Engineer: A glutamate sits on a strand beside a patch of leucines and valines, at a site on the Tat pathway signal sequence domain protein from Rhodobacterales.

The target sequence, possibly a single domain, is: MRAFLTATLIAALPLGVAAQEAPRPLIIELNRIVPLEGACRLTFMAQNNMDVDVAQIVFETVLFTTQGGVERLTLFDMGTLPTARPRVREFDMPGLACEDLGRVLFNGVDTCTGDGLDATMCEGALSPVSRVDSVEVIG

The starting binder, a nanobody numbered sequentially along its chain, is: EVQLVESGGGLVQAGESLRLSCAASGSISGFHLIGWYRQPPGKQREGVAAILGSGTILYAESVKGRFAISKANAKNTVYLQMNSLRPEDTAVYYCKVSQSGASYWGQGTQVTVSS

Predicted starting complex, target first:
Amino acid sequence: MRAFLTATLIAALPLGVAAQEAPRPLIIELNRIVPLEGACRLTFMAQNNMDVDVAQIVFETVLFTTQGGVERLTLFDMGTLPTARPRVREFDMPGLACEDLGRVLFNGVDTCTGDGLDATMCEGALSPVSRVDSVEVIG
Amino acid sequence: EVQLVESGGGLVQAGESLRLSCAASGSISGFHLIGWYRQPPGKQREGVAAILGSGTILYAESVKGRFAISKANAKNTVYLQMNSLRPEDTAVYYCKVSQSGASYWGQGTQVTVSS
């Protein structure tokens, strides 16, 4: 006689908590590229949607050609990124023709400072974006 | 935490060679980048050579064919062989290793190339 399992308690299991896949809050967008004499200017917009100010952030960055070869290894120092306020950062890449740039890889966070911040938190928060159709941005 | 110590820098004449070494206090296997940067006088630090986690080796265009990066995982050591040195190669050379959430730099070693 096992009729009253009334195991309806199973509905009380707090299972199926969907892992919160929050959007990554540190948005780094390649906004435009501009040919200069002897250089390519890369313009980024940085949007810090974290809950703390970034006092300094520096990205270890690899540029790739349109042929997929590594073009250079560089550091992009984005400086201070206050919460919820976009900042524009520009980098002139000497000896780079803009039409030869195929990809930007944020290979890691070299430096990230702020109240309670470290490079691990900033790397996990990174959301790379490109508005330049010819250039992929990943990280 | 990994500590890095460069050695092998010095003063040489153009056309000569130097070999830089970077001794790590721990394992260097597993890093997504192991490499060398340099800072020329009055200029920003620039990448010279690296070994990516995939094993891919990259060089700055200005050093291709003259410089060679290598590593000995068993010795936790990274090397930079610098041949056919030019005055433009004068800089403080830094080794670096990095992986997710961590970046480690050496103190730097001076390389001066006189004409």
């Amino acid at each position: 006689m096992r009729a009253f399992l009334t195991a309806t308690l199973i509905a009380a299991l707090p299972l199926g908590v969907a892992a919160q896949e929050a959007p990554r809050p540190l948005i780094i967008e390649l906004n435009r590229i501009v040919p200069l004499e002897g250089a390519c200017r890369l313009t980024f917009m940085a949007q810090n949607n974290m809950d703390v100010d970034v006092a300094q952030i520096v990205f270890e960055t690899v540029l790739f050609t349109t042929q997929g070869g590594v073009e250079r290894l560089t550091l992009f120092d984005m400086g201070t990124l206050p919460t919820a306020r976009p900042r524009v950062r520009e980098f002139d890449m000497p000896g780079l023709a803009c039409e030869d740039l195929g990809r930007v890889l944020f290979n890691g966070v070299d430096t990230c400072t702020g109240d309670g911040l470290d490079a691990t938190m900033c790397e996990g928060a990174l959301s790379p974006v490109s508005r330049v159709d010819s250039v992929e941005v990943i990280g | 935490e990994v500590q890095l110590v460069e050695s092998g820098g010095g003063l040489v004449q153009a056309g000569e060679s130097l070999r830089l070494s970077c001794a790590a206090s721990g394992s260097i296997s597993g890093f997504h980048l192991i490499g060398w940067y340099r800072q020329p006088p009055g200029k920003q630090r620039e990448g010279v050579a690296a070994i990516l986690g995939s094993g891919t080796i990259l060089y700055a265009e200005s050093v291709k064919g003259r410089f060679a990066i290598s590593k000995a995982n068993a010795k936790n050591t990274v090397y930079l062989q610098m041949n056919s040195l030019r005055p433009e190669d004068t800089a403080v050379y830094y080794c670096k290793v990095s992986q997710s959430g961590a970046s480690y730099w050496g103190q730097g070693t001076q390389v001066t190339v006189s004409s």

How do they meet?

Analyst: That glutamate, the target's E60, takes hydrogen bonds from the binder's H32 and S98. The binder's K96 forms salt bridges with it and the target's D110, while L33, Y37, L58 and W105 cover the target's V70, L73 and L75 between them. Every structure here, and every verdict on whether a change helps, comes from computation rather than measurement.

Engineer: Would H32R, in CDR1, make the nanobody bind any differently?

Analyst: Yes, far more strongly, by prediction. The histidine hydrogen-bonds to the target's E60. Arginine instead lies against N107, hydrogen-bonds to its backbone and forms a salt bridge with E123 on a helix. Its length and positive charge probably suit this acidic surface. This becomes the working design.

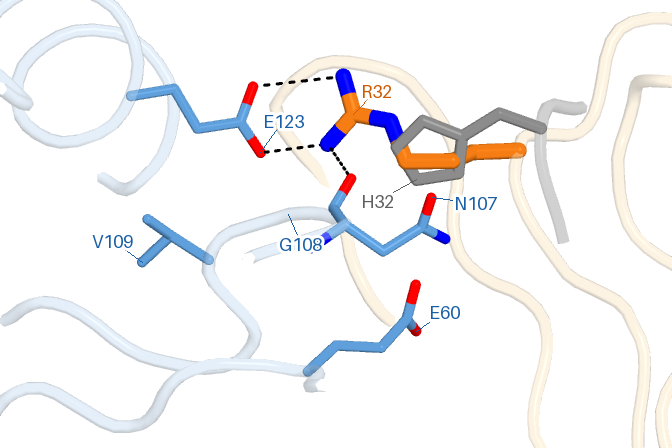
H32R, with the old side chain in gray, the new in orange and target residues, including E60, N107 and E123, in blue. Dashes in these pictures mark polar contacts in a single prediction; the description keeps to bonds found in a majority of the models.

Engineer: Does S103T, in CDR3, bind more tightly than the working design?

Analyst: No, predicted binding is weaker. Serine and threonine both rest against the target's D110, so the contacts don't explain the loss. Serine stays.

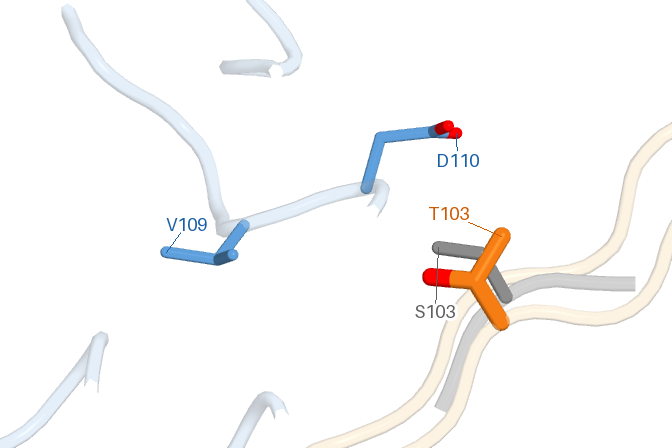
S103T beside the target's V109 and D110.

Engineer: Would S103G be a step backward?

Analyst: Yes, modelled binding worsens greatly. Without a side chain, the position loses its contact with the target's D110, and glycine may also loosen the loop.

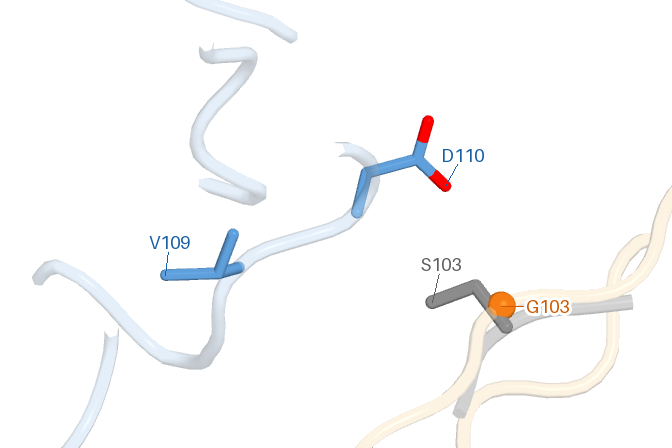
S103G with the target's V109 and D110.

Engineer: Would L33Y, in CDR1, alter binding?

Analyst: Yes, it is predicted to be much weaker. Leucine fits against the target's E60 and L73, whereas the tyrosine design has no reliable placement. The ring may be too bulky there.

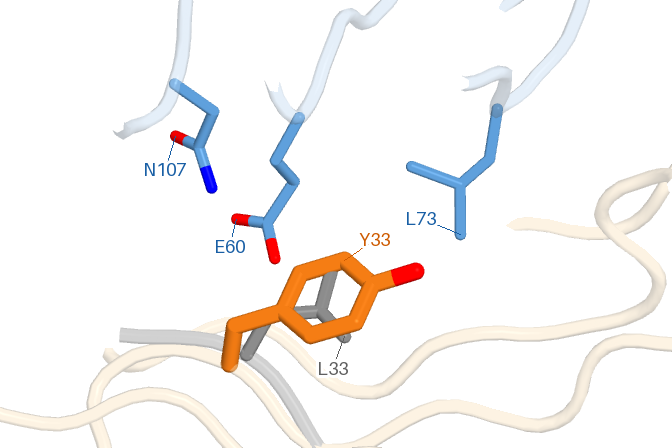
L33Y laid onto the earlier design's pose, near the target's E60, L73 and N107.

Engineer: Does A50F, in CDR2, tighten binding?

Analyst: No, computed binding is far weaker. Alanine only grazes the target's L73, and with phenylalanine the complex becomes uncertain. That light contact may not mean there is room for a ring.

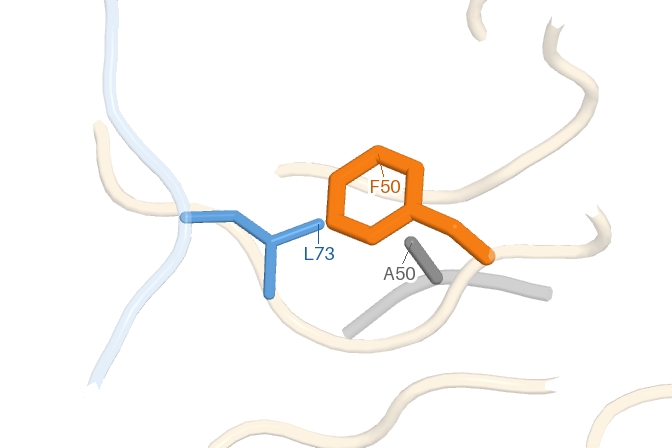
A50F next to the target's L73.

Engineer: Would L58I, also in CDR2, set the binder back?

Analyst: No, it is a predicted step forward. Leucine touches the target's V70 and L73, while isoleucine keeps only V70, so the contacts don't account for the gain. Its branched shape may suit this hydrophobic spot better. I58 joins R32 in the working design.

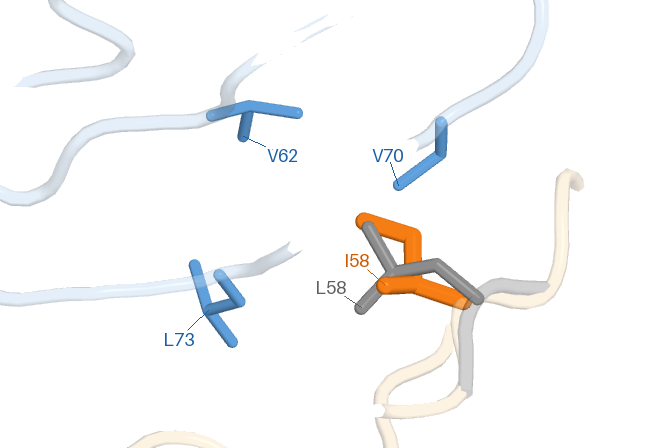
L58I among the target's V62, V70 and L73.

Engineer: Would L33D with G101H, in CDR3, make a difference?

Analyst: Yes, expected binding is much weaker. In the working design, L33 meets the target's E60 and L73, and the backbone of G101 hydrogen-bonds to the target's E123. The new design cannot be placed with confidence. Aspartate could be repelled by E60, or histidine could crowd the helix, but neither is isolated.

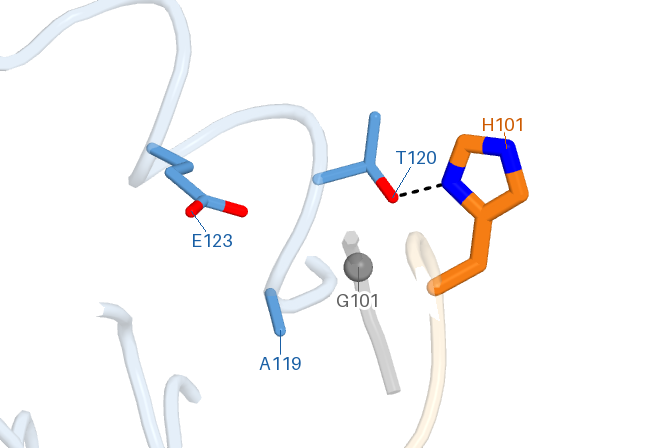
G101H by the target's A119, T120 and E123.

Engineer: Does L52Y, in CDR2, together with G101N bind more tightly?

Analyst: No, the prediction is far weaker binding. L52 has no stable contact to lose, while G101 has its backbone bond to the target's E123. With both replaced, no dependable pose emerges, and either could be responsible.

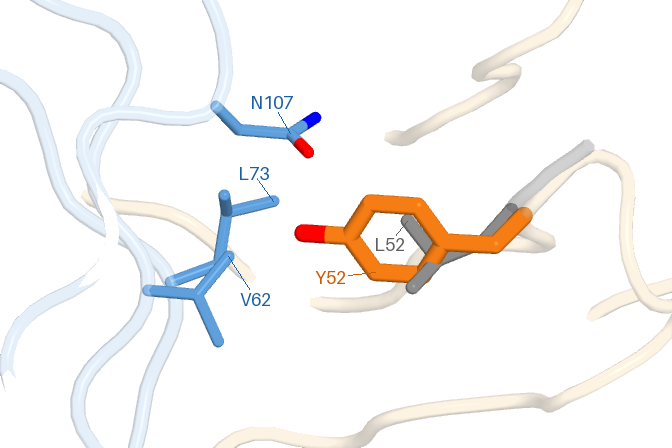
L52Y laid onto the earlier design's pose, near the target's V62, L73 and N107.

Engineer: Would G53S with I58L, both in CDR2, be a step backward?

Analyst: Yes, predicted binding worsens. Neither residue at 53 holds a contact, and both at 58 touch the target's V70. Undoing the earlier gain from isoleucine could explain it, though serine may contribute.

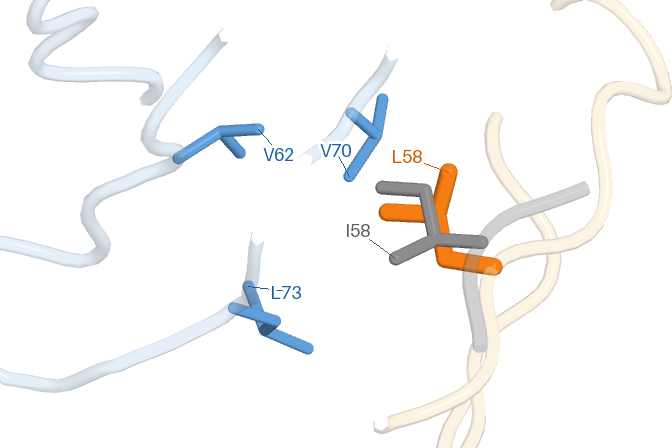
I58L with the target's V62, V70 and L73.

Engineer: Would S98H, in CDR3, change the binding?

Analyst: Yes, it is much weaker in the model. Histidine keeps serine's hydrogen bond to the target's E60 and also presses against that residue, but the binder shifts position. The larger side chain probably doesn't fit the original arrangement.

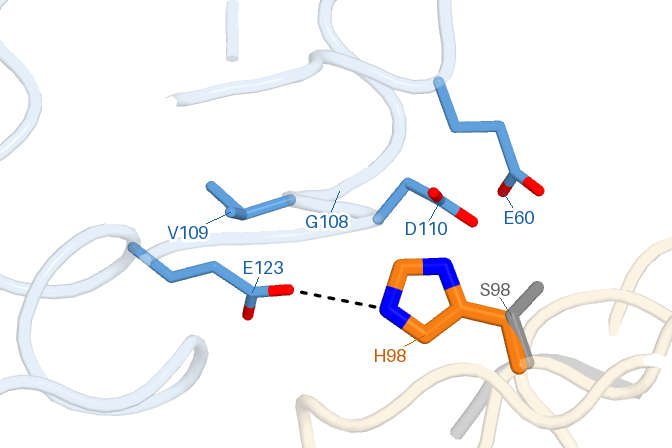
S98H near the target's E60, D110 and E123.

Engineer: Does combining L52M with S100P, in CDR3, give tighter binding?

Analyst: Yes, it is predicted to bind more tightly. Methionine brushes the target's V62, L105 and N107, where leucine has no stable contact. Proline, like serine, just grazes the target's E123. Elsewhere, the binder's I58 gains contact with L73, and its S103 loses a hydrogen bond to D110. Flexible methionine may reach further, and proline may stiffen the loop, but the credit can't be divided. Both enter the working design.

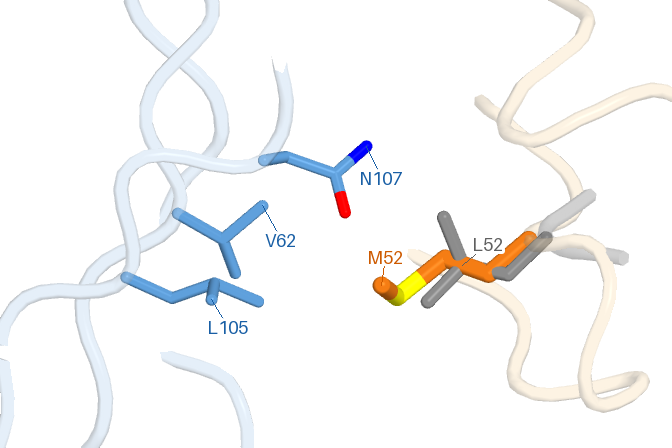
L52M by the target's V62, L105 and N107.

Engineer: Would L33S with G101T lose ground?

Analyst: Yes, computed binding worsens sharply. Serine trades leucine's packing against the target's E60 and L73 for a hydrogen bond to E60. The backbone bond from position 101 moves from the target's E123 to T120. The binder's R32 gains contact with G108, but its S98 loses the bond to E60. Lost hydrophobic packing is a plausible cause, though threonine may share the blame.

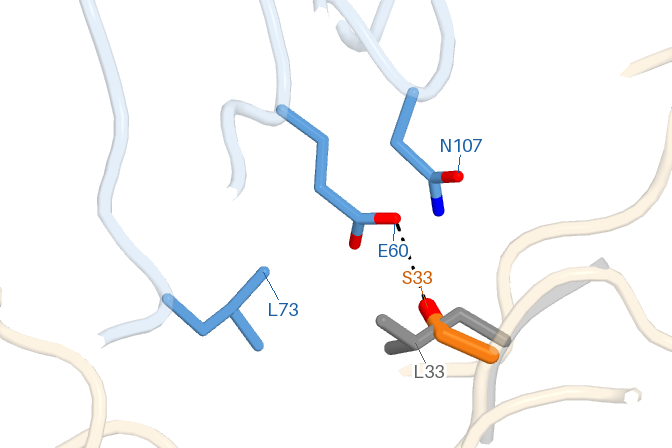
L33S beside the target's E60, L73 and N107.

Engineer: Would S98I bind any differently?

Analyst: Yes, far more weakly, as modelled. Isoleucine cannot supply serine's hydrogen bond to the target's E60, and the binder's position becomes uncertain. Together with histidine, this suggests the position needs to be small and probably polar.

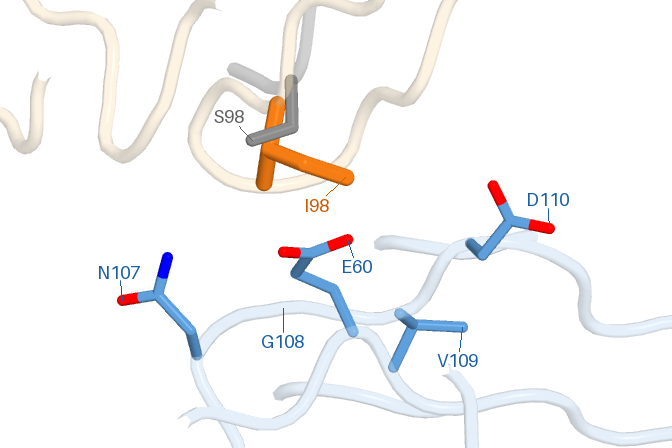
S98I near the target's E60, N107 and D110.

Engineer: Does L33I bind more tightly?

Analyst: No, expected binding is weaker. Isoleucine retains leucine's contacts with the target's E60 and L73 and adds N107, so lost contacts aren't the reason. Branching close to the backbone may fit less well here.

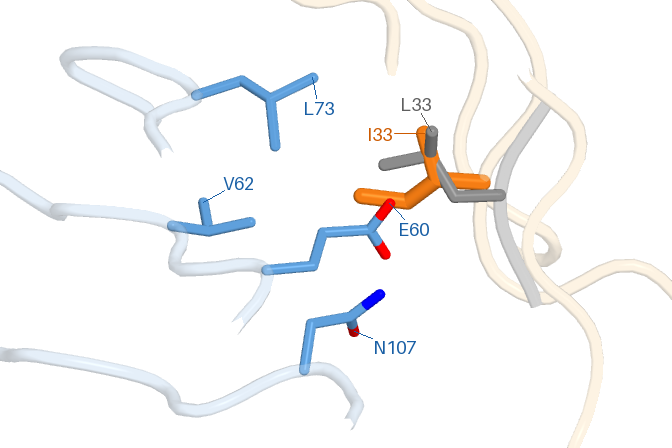
L33I among the target's E60, V62, L73 and N107.

Engineer: Would L33F be a step backward?

Analyst: Yes, a large one by prediction. Phenylalanine meets the target's E60 and L73, as leucine does. The binder's S103 regains its hydrogen bond to D110, but I58 loses a contact with V62. As with tyrosine, the ring may be too large, so leucine stays.

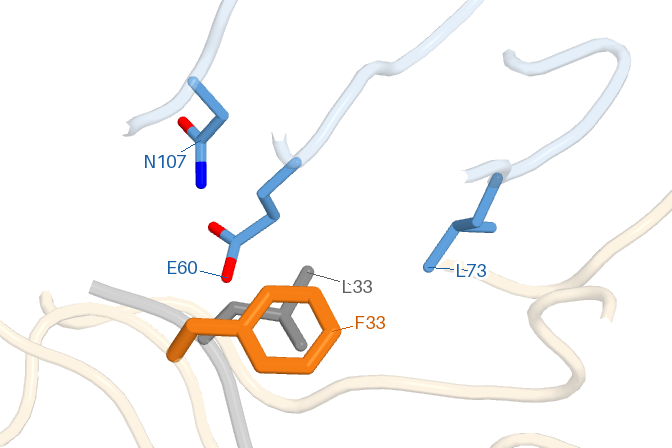
L33F with the target's E60, L73 and N107.

Engineer: Which design comes out best overall?

Analyst: The one carrying H32R, L52M, L58I and S100P. It has a confidently modelled interface and is predicted to bind far better than the start.

Its sequence is: EVQLVESGGGLVQAGESLRLSCAASGSISGFRLIGWYRQPPGKQREGVAAIMGSGTIIYAESVKGRFAISKANAKNTVYLQMNSLRPEDTAVYYCKVSQPGASYWGQGTQVTVSS

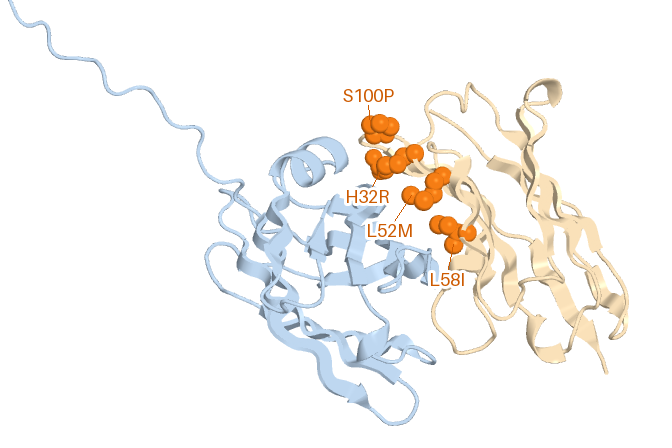
The final complex, with the target in pale blue, the binder in pale orange and side chains that differ from the start as orange spheres.

Engineer: What does this target want from a binder?

Analyst: The predictions favor positive charges and hydrogen-bond donors facing its acidic residues. The binder's R32 reaches E123 and the N107 backbone, K96 pairs with E60 and D110, and a small serine at 98 bonds to E60. Serine is also preferred at 103, against D110.

For the hydrophobic patch, they favor leucine at binder position 33, against L73, and isoleucine at 58, against V62, V70 and L73. The framework contributes too: Y37 covers L73 and L75, W105 meets L75 and D110, and G47 makes a backbone-to-backbone bond with L73. Those three and K96 are never varied, and M52 and P100 are supported only as a pair.

The predictions disfavor aromatic rings at binder positions 33 and 50, larger side chains at 98, and glycine or threonine at 103. G101, whose backbone bonds to the target's E123, is safest kept: every design replacing it fares much worse, although each also carries a second change.